# A Helical Minibinder for YajD

The target was YajD, a putative HNH nuclease from Rhodobacterales.

Target sequence: MARLSSPAPRLAKVHTRLQTRSQAPTDAAGRSAFRKQNTPGRALYASRAWRGDDKGEGGLRWRILTRDMFTCGMCGAMHTDTSRLHVDHIAPHDGDACLFWETSNLWTVCASCHDGECQRIEAAHEGYPEAIRAAKMAARRQA

Starting binder, 80 residues: SEEERARAEGREALDLAERARAQAPSASPETRERRRRIIERMRRALREPTVTAELTRELQRLVIEVVQERIEAAERQRQQ

The site on YajD combined helical residues Trp62, Arg63, Thr66 and Arg67 with loops bearing Glu57, Gly58, Met69, Phe70, Met78, His79 and Thr80. All structures and binding effects described here were inferred by computation, not observed. Each variant was made from the current lead, the best design up to that point.

## Arg61 to Lys

Binder Arg61, in helix 3, formed a salt bridge with target Glu57. One would expect the Lys variant to bind more weakly than the starting design. Lysine kept the charge but held no steady contact, perhaps because it has a shorter reach.

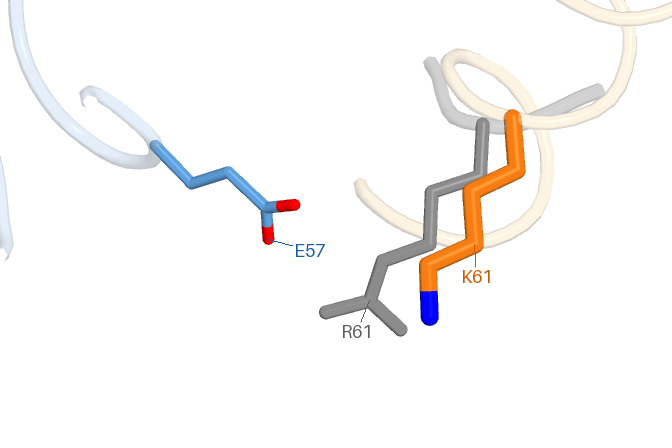
Arg61 to Lys beside target Glu57, with the old side chain gray, the new one orange and the target blue. Each close-up shows one of several predicted models, with close polar atoms joined by dashes; the text counts only contacts that most of the models share.

## Leu62 to Ile

Binder Leu62, in helix 3, made no lasting target contact. The computed binding call for Ile was a gain, and this variant became the current lead. Ile62 also stayed off the target, but neighboring Val63 now met target Phe70, suggesting an indirect adjustment of helix packing.

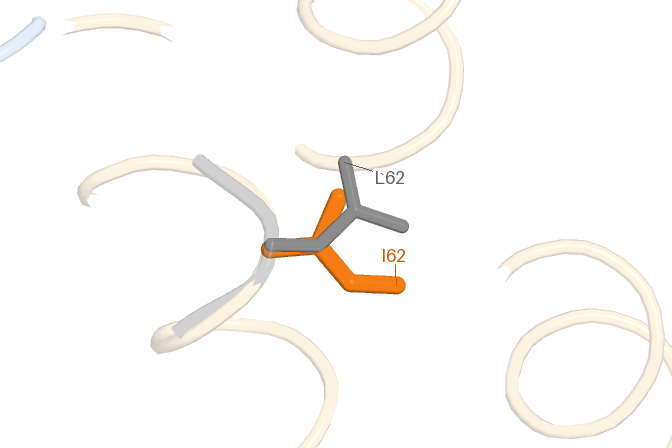
Leu62 to Ile, with no target residue near enough to draw.

## Leu16 to Trp and Gln60 to Tyr

Binder Leu16, in helix 1, lay against target Thr66, Arg67 and Met69, and binder Gln60 against Trp62 and Thr66. Benchmarked against the current lead, the variant ranked lower for predicted binding. Tyr60 kept the same partners, while Trp16 exchanged target Met69 for Arg63. Binder Glu9 and Arg61 lost their salt bridges to target Arg63 and Glu57, a plausible cost of accommodating both rings.

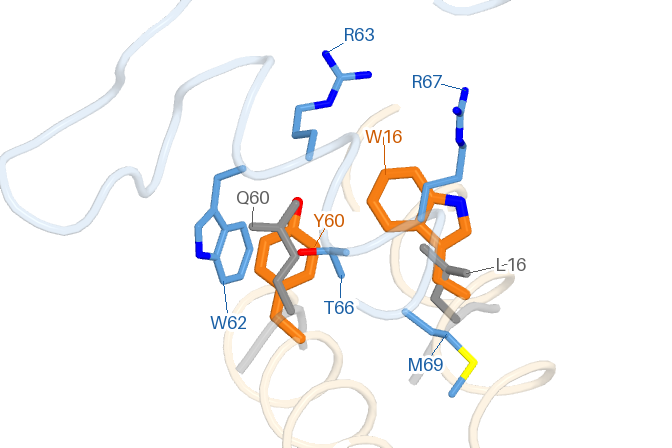
Leu16 to Trp and Gln60 to Tyr with target Trp62, Arg63, Thr66, Arg67 and Met69.

## Gln68 to Leu and Ile71 to Asn

Binder Gln68 hydrogen-bonded to target Thr80, and binder Ile71 rested on Met78 and His79. With the current lead as baseline, the pair sharply lowered modelled affinity. Leu68 only grazed target Thr80, as Asn71 did Met78. Removing both a hydrogen bond and nonpolar packing probably loosened the hold on this loop.

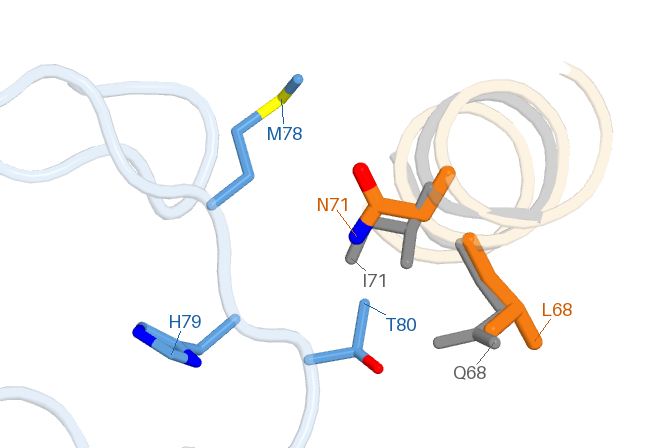
Gln68 to Leu and Ile71 to Asn with target Met78, His79 and Thr80.

## Ala6 to Arg and Ile64 to Leu

Binder Ala6 had no steady partner, whereas Ile64 sat among target Trp62, Phe70 and Thr80. One would expect this variant to bind more tightly than the current lead, and both replacements were carried forward. Leu64 kept the same partners and Arg6 found none, so the contacts explained neither the gain nor which replacement produced it.

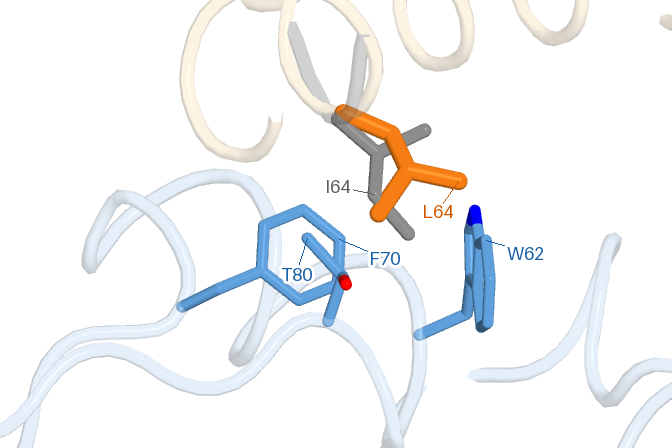
Ile64 to Leu with target Trp62, Phe70 and Thr80.

## Glu12 to Ala and Val63 to Phe

Binder Glu12 formed a salt bridge with target Arg63, while binder Val63 touched target Thr66, Met69 and Phe70. The computed call was a large loss, and the binder could not be placed reliably. The missing charge, crowding by the ring, or both may have been responsible.

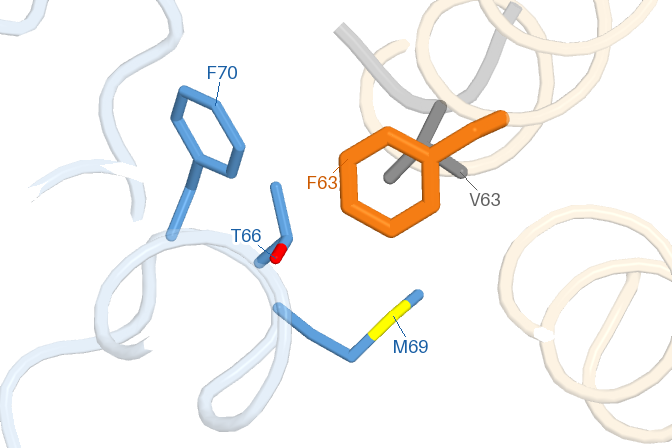
Val63 to Phe with target Thr66, Met69 and Phe70.

## Ala20 to Trp

Binder Ala20, in helix 1, touched target Met69. Against the current lead, the Trp variant ranked far lower for predicted binding. Trp20 still reached Met69, but binder Val63 parted from target Phe70, as though the bulky indole propped the surfaces apart.

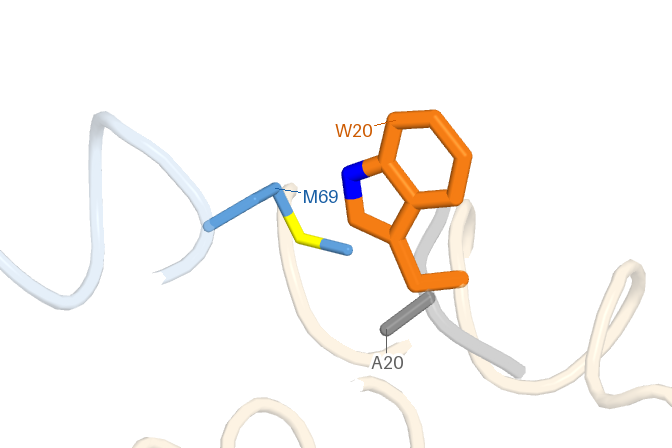
Ala20 to Trp beside target Met69.

## Arg70 to Pro

Binder Arg70 leaned on target Met78. Proline lowered modelled affinity relative to the current lead. It made no steady contact, and binder Ile71 lost target His79. Besides removing a long packing surface, proline probably distorted helix 3, since it cannot donate a backbone hydrogen bond.

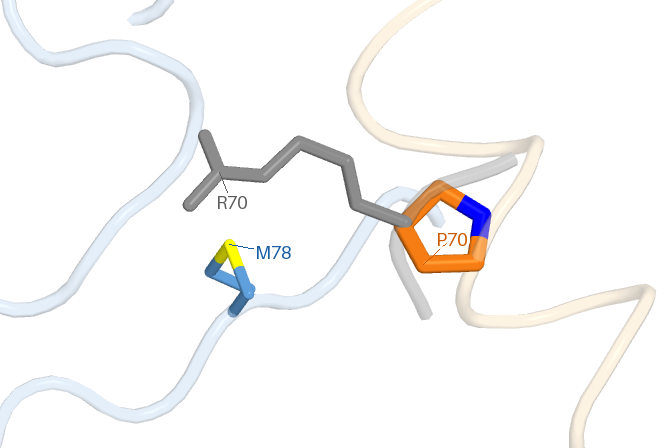
Arg70 to Pro beside target Met78.

## Val67 to Leu

Binder Val67 nestled among target Met69, Phe70, Met78 and Thr80. One would expect the Leu variant to bind much more weakly than the current lead. Leu67 lost target Met69, binder Arg70 and Ile71 both lost Met78, and binder Glu12 stopped packing against target Arg63. Leucine branches farther from the backbone than valine, a shape that may have displaced its neighbors.

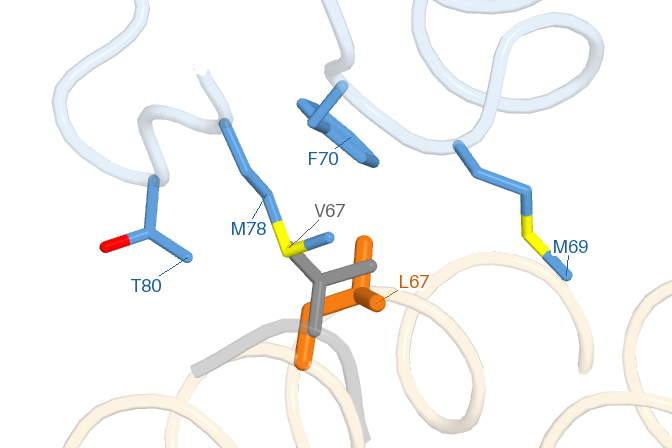
Val67 to Leu with target Met69, Phe70, Met78 and Thr80.

## Arg19 to Glu, Ile39 to Arg and Glu75 to Gln

Binder Arg19 brushed target Met69, while binder Ile39 and Glu75 had no steady target partners. The computed call was a large loss, with no dependable binding geometry. A charge replacing nonpolar Ile39 in helix 2 might have disturbed the binder's fold, although that replacement was not tested alone.

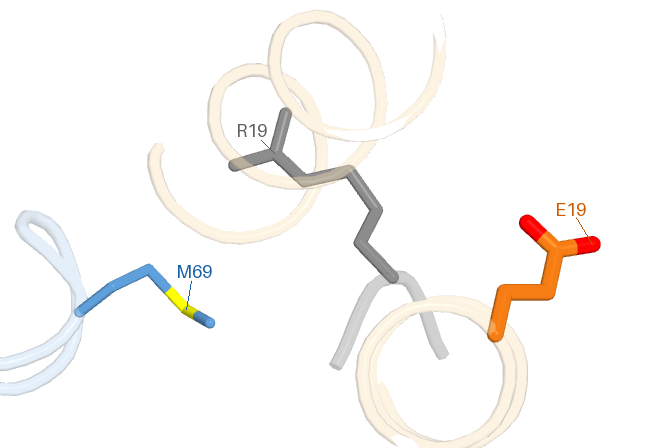
Arg19 to Glu beside target Met69.

## Ala20 to Glu, Gln60 to Tyr and Val67 to Leu

Binder Ala20 met target Met69, Gln60 met target Trp62 and Thr66, and Val67 occupied the patch around target Phe70. Benchmarked against the current lead, the variant ranked far lower for predicted binding. Its placement was uncertain. Leu67 had been costly alone and may have sufficed to cause the loss.

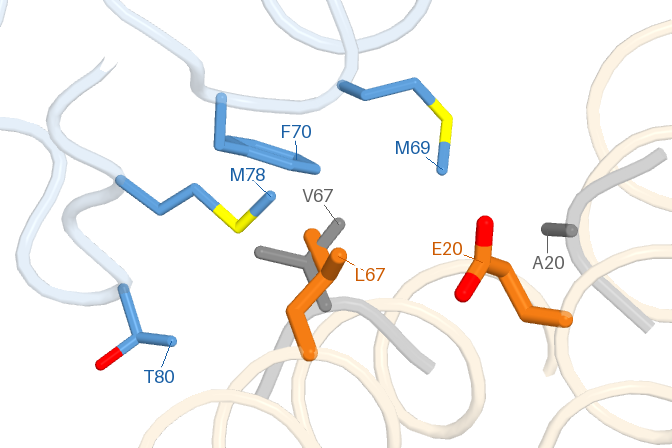
Ala20 to Glu and Val67 to Leu with target Met69, Phe70, Met78 and Thr80.

## Arg61 to Asp and Arg70 to Trp

These binder arginines engaged target Glu57 and Met78, respectively. With the current lead as baseline, the replacements lowered modelled affinity. Asp61 merely skimmed target Trp62, and Trp70 found no steady partner. Binder Arg57 gained contact with target Trp62 and a hydrogen bond to the backbone of target Lys55, apparently too little to offset the lost salt bridge and packing.

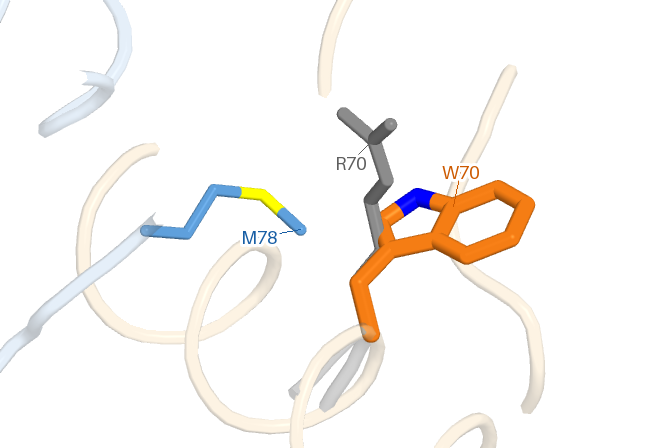
Arg70 to Trp beside target Met78.

## Arg19 to Glu, Pro49 to Gly and Val67 to Ala

Binder Arg19 grazed target Met69, loop residue Pro49 lay outside the interface, and Val67 touched target Met69, Phe70, Met78 and Thr80. One would expect this variant to bind more tightly, and it became the current lead. Ala67 retained only Phe70, but binder Glu19 and Leu16 settled against target Met69. A smaller residue at 67 may have let helix 1 approach, though no single replacement could be credited. Glu19 was evidently tolerable here, pointing toward its companions as the source of the earlier loss.

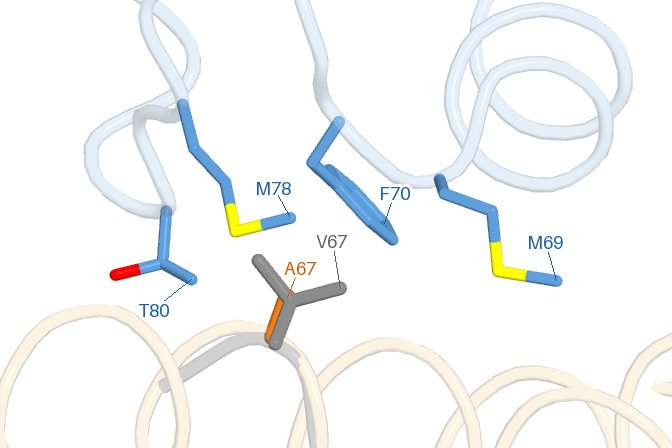
Val67 to Ala with target Met69, Phe70, Met78 and Thr80.

## Glu19 to Arg, Gln60 to Glu and Ala67 to Ile

Binder Glu19, Gln60 and Ala67 touched target Met69, Thr66 and Phe70, respectively. The computed call was essentially no change, so the current lead stayed. Arg19 kept target Met69, Glu60 added a hydrogen bond to target Trp62, and Ile67 recovered valine's former partners. Isoleucine's acceptance in this setting suggested that leucine's difficulty had been shape more than size.

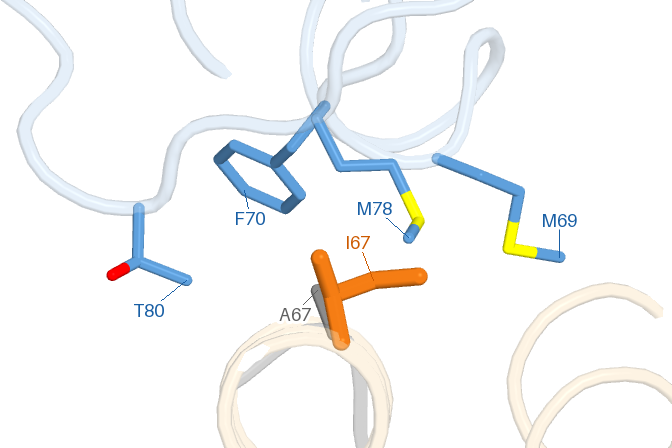
Ala67 to Ile with target Met69, Phe70, Met78 and Thr80.

## Leu16 to Trp and Arg61 to Tyr

Binder Leu16 contacted target Thr66, Arg67 and Met69, and Arg61 paired with target Glu57. The variant ranked about equally with the current lead for predicted binding and was not kept. Trp16 again traded target Met69 for Arg63, and binder Glu19 and Ala20 also lost Met69. Tyr61 hydrogen-bonded to target Glu57, while binder Arg57 formed salt bridges with target Asp53 and Glu57. The polar gains may have balanced the lost packing.

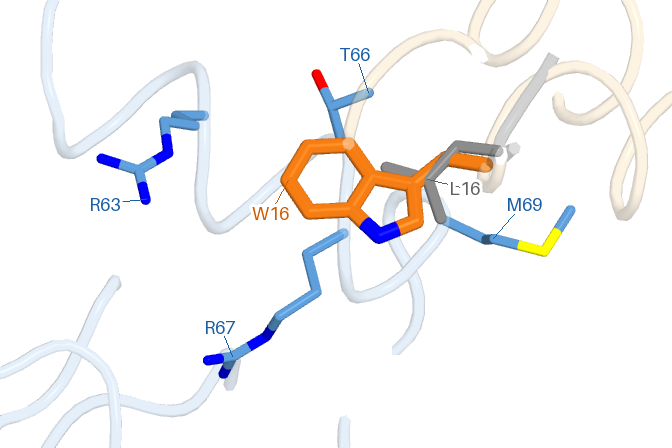
Leu16 to Trp with target Arg63, Thr66, Arg67 and Met69.

## Glu9 to Thr, Arg61 to Lys and Ile71 to Arg

Binder Glu9 and Arg61 formed salt bridges with target Arg63 and Glu57, and Ile71 covered target Met78 and His79. Together the replacements lowered modelled affinity from that of the current lead. Both bridges disappeared and Arg71 kept only Met78. Lys61 had been unfavorable alone and probably contributed again.

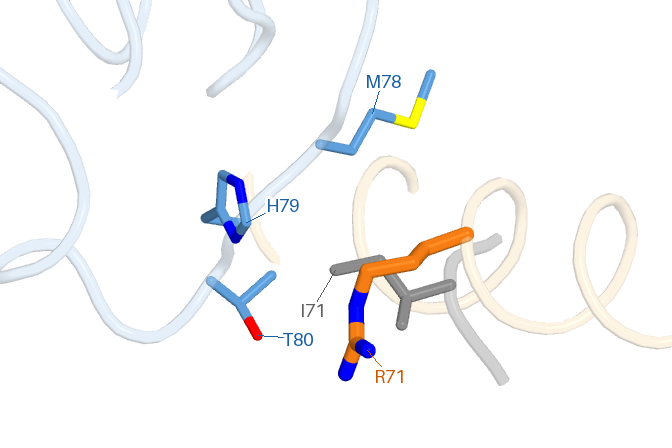
Ile71 to Arg with target Met78, His79 and Thr80.

## Arg36 to Glu, Val63 to Met and Gln68 to Glu

Binder Arg36 had no steady target contact, Val63 touched target Thr66, Met69 and Phe70, and Gln68 hydrogen-bonded to target Thr80. One would expect this variant to bind about as tightly as the current lead, which was retained. Glu36 remained uninvolved, Met63 lost Phe70, and Glu68 rested on Thr80 without the hydrogen bond. Target Met69 exchanged binder Leu16 and Glu19 for Val66 and Ala67, possibly a compensating rearrangement.

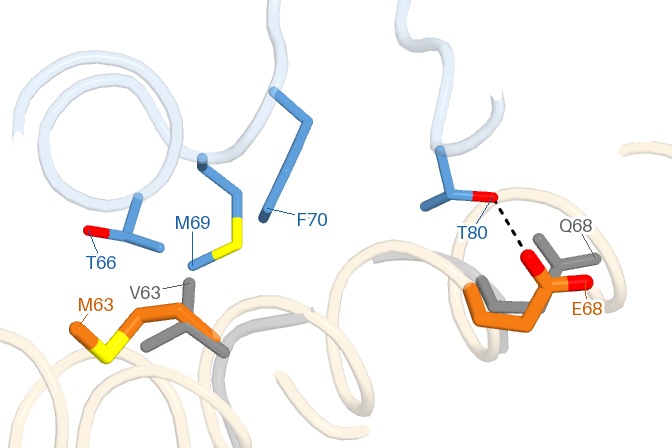
Val63 to Met and Gln68 to Glu with target Thr66, Met69, Phe70 and Thr80.

## The final design and the site's preferences

The best design carried Ala6 to Arg, Arg19 to Glu, Pro49 to Gly, Leu62 to Ile, Ile64 to Leu and Val67 to Ala. Its predicted binding ranked far above the start, with a confidently modelled interface.

Final sequence: SEEERRRAEGREALDLAEEARAQAPSASPETRERRRRIIERMRRALREGTVTAELTRELQRIVLEVAQERIEAAERQRQQ

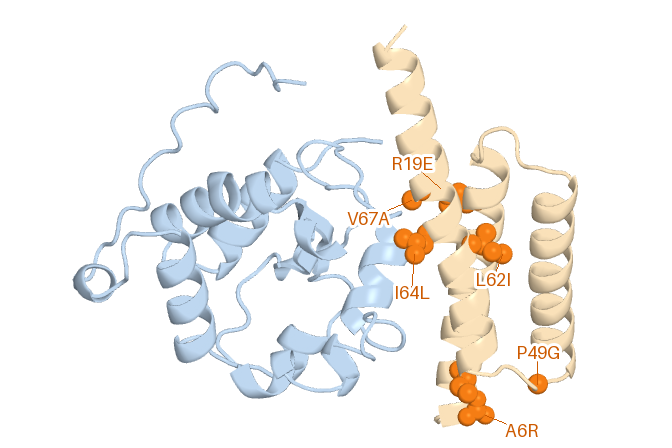
The final complex, with the target pale blue, the binder pale orange and the changed side chains as orange spheres.

The predictions favored a nonpolar center on binder helix 3, with Val63, Leu64 and Ala67 gathered around target Phe70 and compact Ala20 joining Leu16 and Glu19 at target Met69. Around this center they favored complementary charges: binder Glu9 and Glu12 for target Arg63, and binder Arg61 for target Glu57. The target loop from Met78 to Thr80 was best served by a polar residue at binder position 68, the long arm of Arg70 and nonpolar Ile71. Away from the interface, isoleucine was preferred to leucine at binder position 62.

The clearest choices to avoid in the binder were Trp20, Lys61, Leu67 and Pro70, each unfavorable alone. Removing either acid facing target Arg63 was disfavored too, though only tested in combination. Overall, predicted binding appeared to depend more on side-chain fit than on adding bulk or contacts.